# Tuning an antibody against a fibronectin type-III domain

An aspartate sits midway along one strand of this target, a negative charge flanked by a lysine on one side and two threonines on the other. The target is a fibronectin type-III domain-containing protein from Flavobacteriaceae, and the binder is an antibody Fv.

Target sequence: MKRWILCLSLLCFSCDDITEVEDISEETLVVLAPVNDAVVITNNLTFTWEGVEAAETYHLQIATPNFASAVQIVKDTTLNTTSFATTLNNNSYQWRVRAEKSGYHTTYTTQNFRVEE

Starting design: VH: DVQLQESGPSLVKPSQTLSLTCSVTGDSVKRRMWSWIRKFPGNRLEYMGYVDSDGETSYNPSLKSRISITRDTSKNQYYLDLNSVTTEDTATYYCANKSGEYWGQGTLVTVSA VL: DIVLTQSPATLSVTPGNSVSLSCRASQSVSNILHWYQQKSHESPRLLIKFASESMSGIPSRFSGSGSGTDFTLSINSVETEDFGMYFCQQDDNSPYTFGGGTKLEIK

A model of the two together, with the target as the first chain:
């Protein structure tokens, strides 16, 4: 008797699994390059990271010298790719990226780097 | 089903602060990113800014000295405050999630002496 | 700021005919360009994201194309419920911006 009721409950739970949007807030984004404290010797940079499953977009920002004491936010872009290329002047920077879906997002993954062309 | 509803005054005097509330049902304000957008007479849309699930904000630079977007997660609401308004702030104000999938119905705010 | 220029400003069409709406960006936005419809007294409705990805529930007569600076929204066999304003929007770079809109009206 008790075992039969549990089986019916499992079937009801399966019917209730339909959702419109995945919540990605607990996913972690992994950055590939530039890595923290990198010194980049060219003004033409490519920023890369691993994709987050179910992500629709990525929000990338670049600040100088860093976000806490930003003199300038030099990039603030939303992408549907896992790479971003741009040209930067010689300076110290911080960059961060997060995955986004339907108003949900991961935390930012943040790296320091410097450009010395 | 996510639903958004703007509320607040329809008339604000110049130099005052415009304050609007967006009430959210069907999802948690705490877990998503939420935007304010406005439409001026003449059909020009302006993206005002957003607040993320960590409470961090991003504002249109043209508004940065005057705008504040905040949340009350216990009421499941988020807010727009726009300081020092002029007649040029007359517009229909919309709340929406950041990706633009869910919008409120819009509320017309007139700034007039 | 990235300026999105929509043309024509007004497009008069007889229902059943097909139209194309143009959006041109002042600099490349890659494919990070979205299309909204707004009918009279309604909120904007997201039709197409990332230049060509149709949102769920959007009629198949709507399609988007383009990349970089030149984008097109196509409506095959316009229906009476399609009349209203159409806006393109970019969120490739802050501030995020909308085009000036194209009004689609009955001829």
């Amino acid at each position: 008797m008790k075992r039969w009721i549990l089986c019916l409950s499992l079937l009801c739970f399966s019917c209730d699994d339909i959702t419109e949007v995945e919540d990605i807030s607990e996913e972690t984004l992994v950055v590939l390059a530039p890595v923290n404290d990198a010194v980049v010797i060219t003004n033409n940079l490519t920023f890369t990271w691993e994709g987050v499953e179910a992500a629709e977009t990525y929000h990338l920002q670049i600040a100088t010298p860093n976000f806490a004491s930003a003199v300038q936010i030099v990039k603030d872009t939303t992408l549907n790719t896992t790479s971003f290329a741009t040209t930067l002047n010689n300076n110290s920077y911080q960059w961060r990226v997060r995955a986004e879906k339907s108003g949900y997002h991961t935390t930012y993954t943040t790296q320091n780097f410097r450009v010395e062309e | 089903d996510v639903q958004l509803q703007e509320s607040g005054p329809s008339l604000v005097k110049p130099s005052q602060t415009l304050s609007l509330t967006c009430s959210v049902t069907g999802d948690s304000v705490k877990r998503r990113m939420w935007s304010w957008i406005r439409k001026f007479p003449g059909n020009r849309l302006e993206y005002m800014g957003y607040v993320d699930s960590d409470g961090e904000t991003s504002y249109n630079p043209s508004l940065k000295s005057r705008i504040s977007i905040t949340r009350d997660t216990s009421k499941n609401q988020y807010y727009l405050d726009l300081n020092s308004v002029t007649t040029e702030d007359t517009a229909t104000y919309y709340c929406a999630n950041k990706s633009g999938e869910y919008w409120g119905q819009g509320t017309l705010v007139t700034v007039s002496a | 700021d990235i300026v999105l220029t929509q043309s024509p400003a007004t497009l008069s069409v007889t229902p059943g005919n097909s139209v194309s709406l143009s959006c041109r960006a002042s600099q490349s936005v890659s494919n990070i360009l979205h299309w909204y419809q707004q009918k009279s007294h309604e909120s904007p409705r997201l039709l197409i994201k990332f230049a060509s990805e149709s949102m769920s529930g959007i009629p198949s007569r709507f399609s988007g194309s383009g990349s970089g600076t030149d984008f097109t929204l196509s409506i095959n066999s316009v229906e009476t419920e399609d009349f209203g304003m159409y806006f393109c929007q970019q969120d490739d770079n802050s501030p995020y911006t909308f085009g000036g809109g194209t009004k689609l009206e009955i001829k």

None of these antibodies has been made or tested, so every structure and binding effect is a prediction. The prefixes H: and L: mark the antibody's heavy and light chains, and target residues have no prefix. Numbering runs sequentially along each chain.

At the start, H:Asp52 and H:Glu56 form salt bridges with Arg98 and Arg96, while CDR-H1 meets the loop around Gly103. L:Ile32 and L:Phe50 rest against Leu79 and its neighbours. This antibody is the first running best.

## Design 1: L:E53Q + L:N93D

Together, L:E53Q + L:N93D leave predicted binding about level. In CDR-L2, glutamine grazes Asn80 just as glutamate does. In CDR-L3, L:Asn93 only brushes Asp76, whereas the new aspartate forms a salt bridge with Lys75. Despite the matched charges, the pair brings no net gain and is dropped.

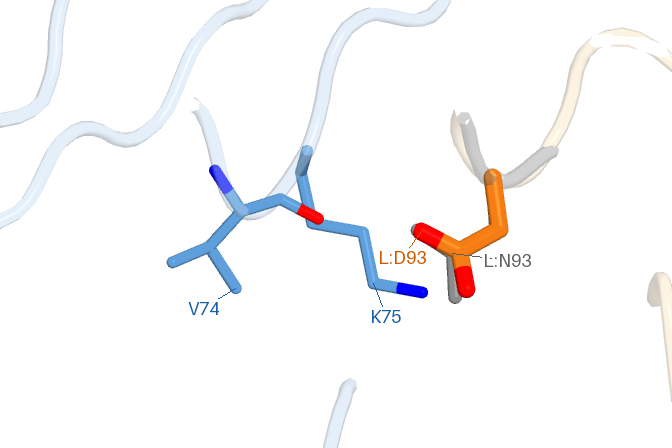
L:N93D near Val74 and Lys75, with the old binder overlaid on the new pose, the old side chain gray, the new one orange and target residues blue. Dashes in these pictures mark polar contacts in a single prediction; some don't hold up in repeat predictions, and the text doesn't count them.

## Design 2: H:S99N

The predicted effect of H:S99N is neutral. This CDR-H3 serine has no lasting contact with the target, and the longer asparagine only just reaches Thr78. Serine stays.

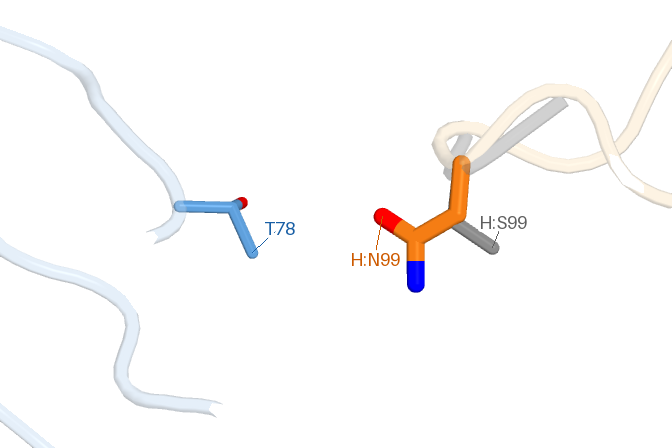
H:S99N beside Thr78, with the old binder overlaid on the new pose.

## Design 3: H:R31G + L:Y96F

With H:R31G + L:Y96F, the antibody is a poorer predicted binder. Glycine removes the CDR-H1 side chain that pairs with Asp23, and phenylalanine removes the hydroxyl of a CDR-L3 tyrosine that skims His59 and Asp76. The variant cannot be placed reliably on the target, so its contacts are unknown. Neither substitution can be blamed alone, and neither is kept.

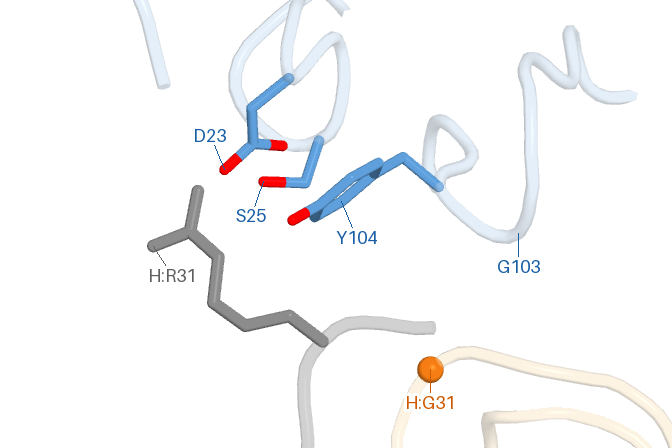
H:R31G with Asp23, Ser25, Gly103 and Tyr104.

## Design 4: L:D91H

L:D91H comes out far ahead in the prediction and becomes the running best. The original CDR-L3 aspartate hardly meets Thr77 and Thr78. With histidine there, the backbone at this position hydrogen-bonds to Thr77, and nearby L:Asn93 gains hydrogen bonds to the backbone of Val74 and Asp76. Removing a negative charge near Asp76 may let the whole loop settle against the strand.

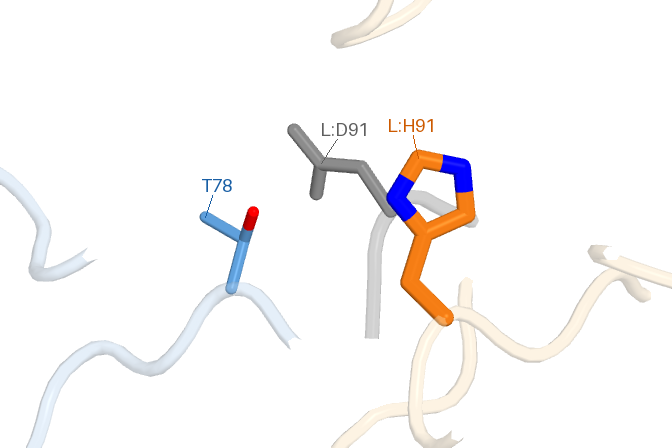
L:D91H beside Thr78.

## Design 5: H:R31L

H:R31L underperforms in silico. In the running best, H:Arg31 lies against Gly103 and Tyr104 and hydrogen-bonds to the latter. Leucine still touches Tyr104, but its side chain cannot hydrogen-bond, and new packing between H:Arg32 and Ser102 apparently does not compensate. Arginine stays.

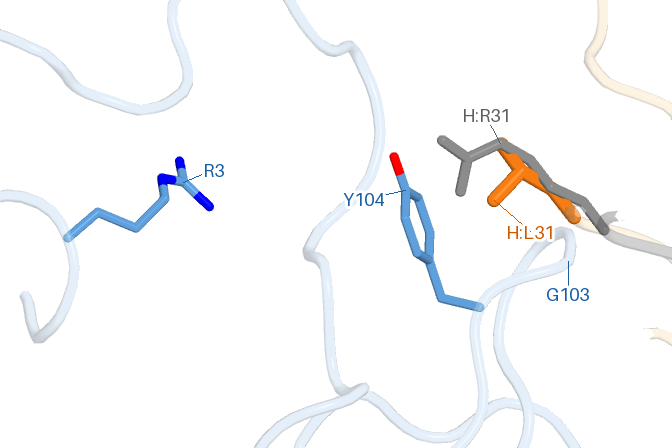
H:R31L with Arg3, Gly103 and Tyr104.

## Design 6: H:Y50D

The predicted effect of H:Y50D is strongly negative, so the tyrosine remains. This CDR-H2 residue packs against Asp76 and hydrogen-bonds to it. Aspartate makes no stable contact, and the hydrogen bond from H:Lys98 to Thr78 also disappears. The replacement is probably too short, and its charge is ill suited to facing another carboxylate.

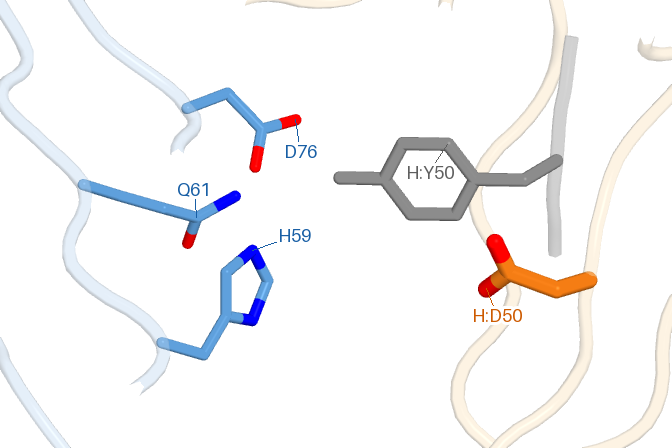
H:Y50D with His59, Gln61 and Asp76.

## Design 7: L:I32Y

L:I32Y gives a much poorer predicted binder and is set aside. The CDR-L1 isoleucine makes a hydrophobic contact with Leu79. With tyrosine, no dependable binding arrangement emerges. The ring may be too large for the space, though there are no reliable contacts to confirm it.

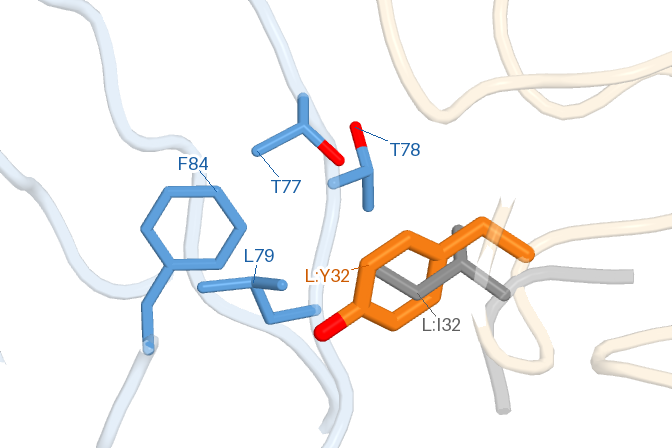
L:I32Y with Thr77, Thr78, Leu79 and Phe84.

## Design 8: L:N93M + L:Y96N

The pair L:N93M + L:Y96N falls far behind in the prediction. In the running best, L:Asn93 hydrogen-bonds to the backbone of Val74 and Asp76 and leans on Lys75. L:Tyr96 packs against Asp76 and bonds to both its side chain and its backbone. Methionine lacks the amide, and asparagine lacks tyrosine's reach. Either loss could matter, but the new complex is too uncertain to interpret, and both substitutions are discarded.

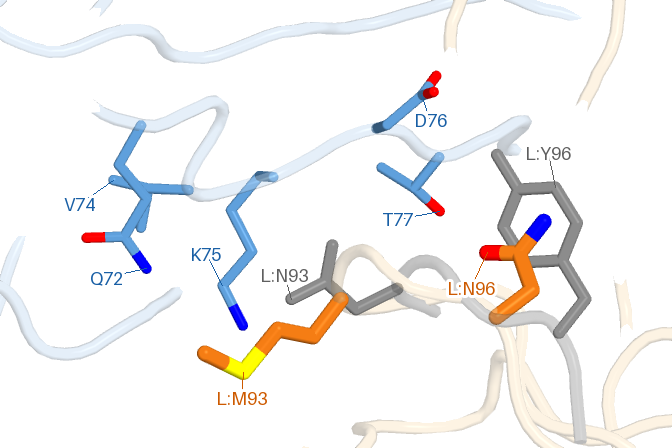
L:N93M + L:Y96N with Gln72 and the stretch from Val74 to Thr77.

## Design 9: H:D54Y + L:Y96F

H:D54Y + L:Y96F underperforms badly in silico and is not kept. H:Asp54 has no regular partner, while a tyrosine in its place reaches His105 and Tyr108. L:Phe96 still packs against Asp76 but gives up the hydrogen bonds to it, although L:Ser94 now bonds to that residue. The missing hydroxyl is a plausible cause, but the heavy-chain substitution could also contribute.

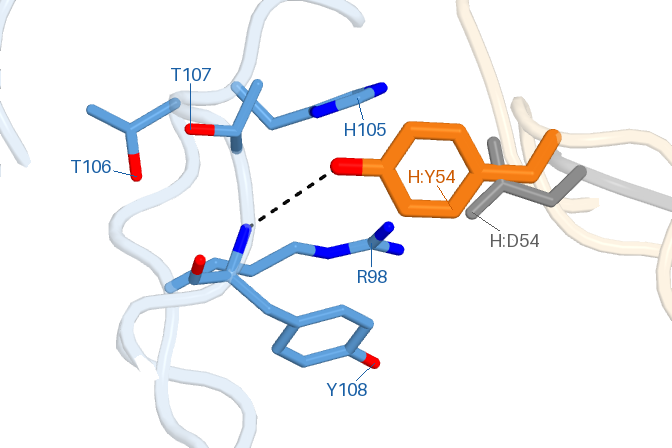
H:D54Y with Arg98 and the stretch from His105 to Tyr108.

## Design 10: L:F50T

With L:F50T, the antibody is a far poorer predicted binder. The CDR-L2 phenylalanine spreads across Thr57, Thr78, Leu79 and Asn80, and the small threonine holds on to none of them. Heavy-chain contacts rearrange too: H:Asp54 gains a salt bridge with Arg98, for example, while H:Ser53 loses its hydrogen bond to His105. The broad ring seems to help seat the whole Fv, and it stays.

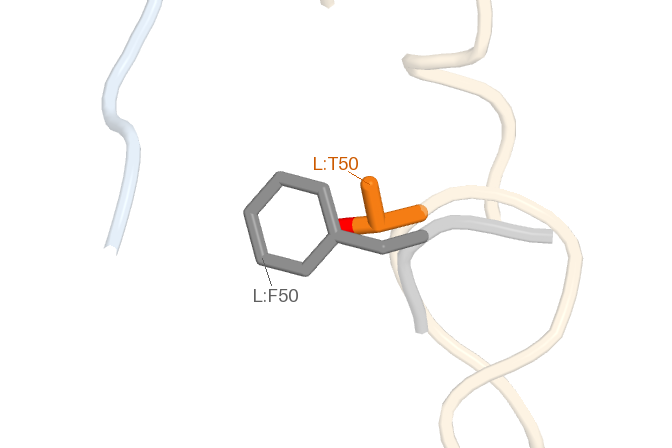
L:F50T, with the old binder overlaid on the new pose and no target residue near enough to draw.

## Design 11: L:Y96V

L:Y96V has a large negative predicted effect. Valine loses all of the tyrosine's packing and hydrogen bonding with Asp76. Elsewhere, L:Asn31 lets go of Asn80 and H:Met33 meets Glu100. Because this substitution comes alone, it shows that the position matters in its own right, probably because reaching Asp76 takes a long side chain with a polar tip. Tyrosine is retained.

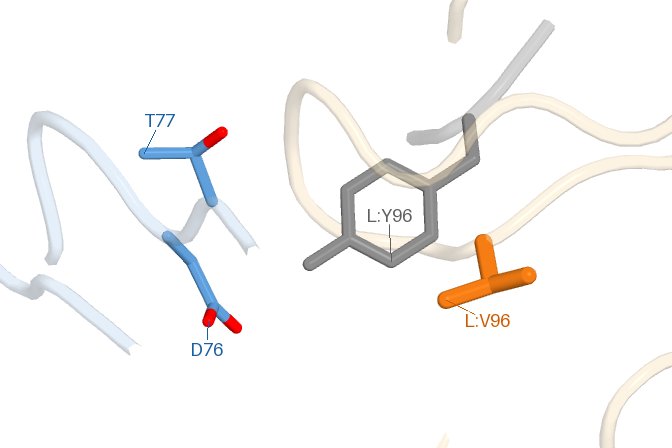
L:Y96V with Asp76 and Thr77.

## Design 12: H:S53D

H:S53D roughly ties with the running best in the prediction. The CDR-H2 serine hydrogen-bonds to Arg98 and His105. Aspartate keeps the bond to His105, packs against it and forms a salt bridge with Arg98. However, H:Asp52 and H:Glu56 lose their bridges to Arg98 and Arg96. The extra acid appears to trade one pairing for others, and it is not carried forward.

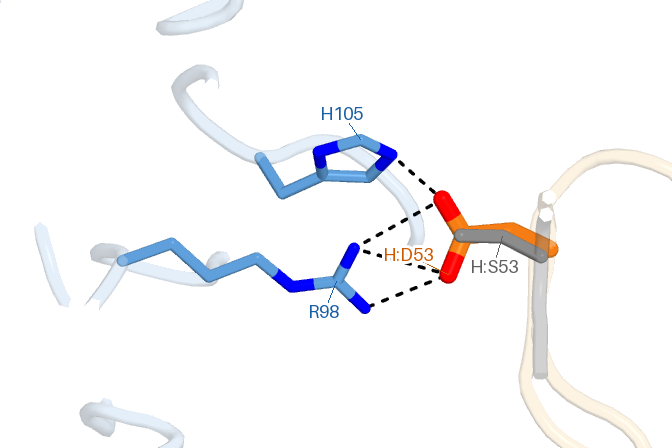
H:S53D with Arg98 and His105.

## Design 13: L:I32W

L:I32W comes out far behind in the prediction. Replacing the isoleucine that touches Leu79 again leaves the antibody without a trustworthy placement. Tyrosine and tryptophan fare alike here, which suggests there is little room for a bulky ring. Isoleucine stays.

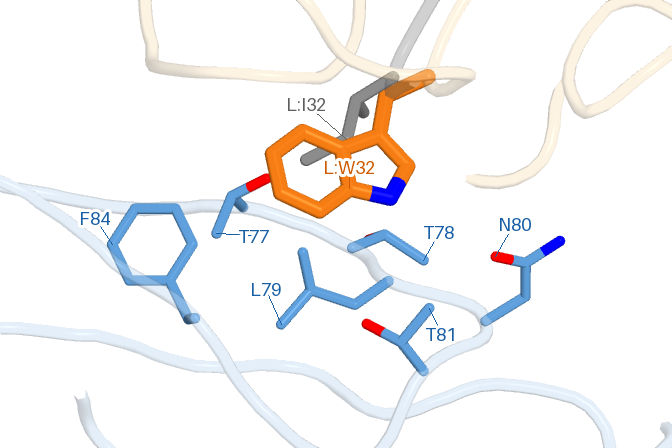
L:I32W with Phe84 and the stretch from Thr77 to Thr81.

## Design 14: L:D92E

L:D92E yields a better predicted binder and joins L:D91H in the running best. The CDR-L3 aspartate already forms a salt bridge with Lys75. Glutamate preserves it, packs against Phe84 and hydrogen-bonds to Thr77 through its own backbone. The extra methylene probably gives enough slack to hold the lysine while the loop fits closer to the strand.

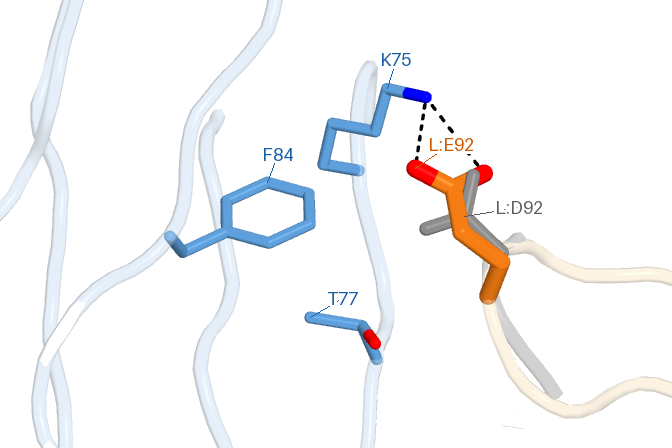
L:D92E with Lys75, Thr77 and Phe84.

## Design 15: H:Y50F

In silico, H:Y50F underperforms by a wide margin. The tyrosine packs against Asp76 and hydrogen-bonds to it and to Gln61. Phenylalanine lies against His59 and Asp76 without those bonds, and a new bond from H:Ser58 to Asp76 does not rescue it. Since only the hydroxyl is removed, the ring alone appears insufficient. Tyrosine remains.

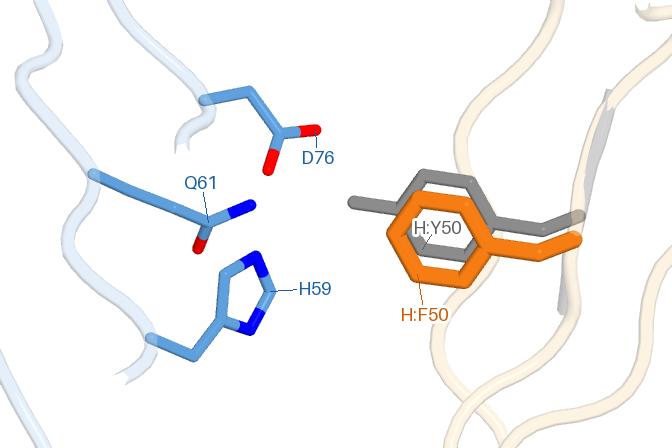
H:Y50F with His59, Gln61 and Asp76.

## Design 16: H:K98Y

The predicted effect of H:K98Y is negative. The CDR-H3 lysine hydrogen-bonds to Thr78, whereas tyrosine only skims His59, Thr78 and Glu100. The antibody also moves on the target. CDR-H1 picks up contacts, including a salt bridge from H:Arg31 to Asp23, but H:Tyr50 loses its bonds to Gln61 and Asp76. That indirect loss may account for part of the decline, and lysine stays.

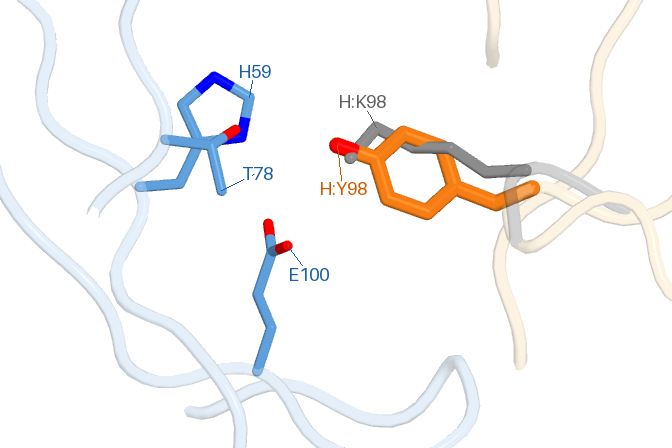
H:K98Y with His59, Thr78 and Glu100, the old binder overlaid on the new pose.

## Design 17: H:R32P + L:S30L

H:R32P + L:S30L outperforms the running best in silico, and both substitutions are kept. In CDR-H1, proline gives up the arginine's contact with Gly103. In CDR-L1, leucine replaces an unengaged serine and settles against Phe84, a natural hydrophobic partner. Elsewhere, H:Asp54 pairs with Arg98, H:Ser58 hydrogen-bonds to Asp76, and the backbones of L:Ser94 and Asp76 bond to each other. The leucine's packing may help, as may a loop reshaped by proline, but their effects cannot be separated.

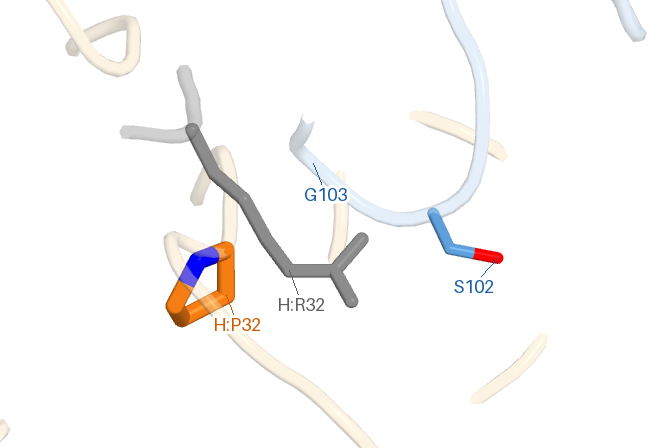
H:R32P with Ser102 and Gly103.

## The resulting antibody

The overall best carries H:R32P + L:S30L + L:D91H + L:D92E. It is a far better predicted binder than the starting antibody, and its interface is modelled with confidence.

Final design: VH: DVQLQESGPSLVKPSQTLSLTCSVTGDSVKRPMWSWIRKFPGNRLEYMGYVDSDGETSYNPSLKSRISITRDTSKNQYYLDLNSVTTEDTATYYCANKSGEYWGQGTLVTVSA VL: DIVLTQSPATLSVTPGNSVSLSCRASQSVLNILHWYQQKSHESPRLLIKFASESMSGIPSRFSGSGSGTDFTLSINSVETEDFGMYFCQQHENSPYTFGGGTKLEIK

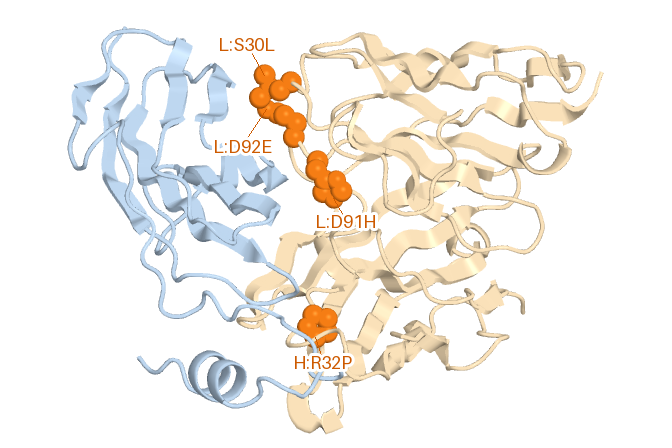
The whole final complex, with the target pale blue, the binder pale orange and side chains that differ from the start as orange spheres.

## What this target wants from a binder

The predictions favor a binder that hydrogen-bonds along the strand from Val74 to Thr78, with Asp76 at the centre. H:Tyr50 and L:Tyr96 each offer that aspartate a ring and a hydroxyl. CDR-L3 follows the strand through L:His91, L:Asn93 and L:Ser94, often by way of backbone atoms, while L:Glu92 supplies a long acidic side chain for Lys75. H:Lys98 adds a flexible hydrogen-bond donor for Thr78.

Beside the strand, the predictions favor hydrophobic side chains of suitable size: broad L:Phe50 and compact L:Ile32 at Leu79, and possibly L:Leu30 at Phe84. Acidic CDR-H2 residues complement Arg96 and Arg98, although a further acid at H:53 brings no predicted gain.

The changes to avoid, on this computed evidence, are bulky aromatics at L:32, a small side chain at L:50, aspartate at L:91, leucine at H:31, tyrosine at H:98, and the loss of either tyrosine facing Asp76.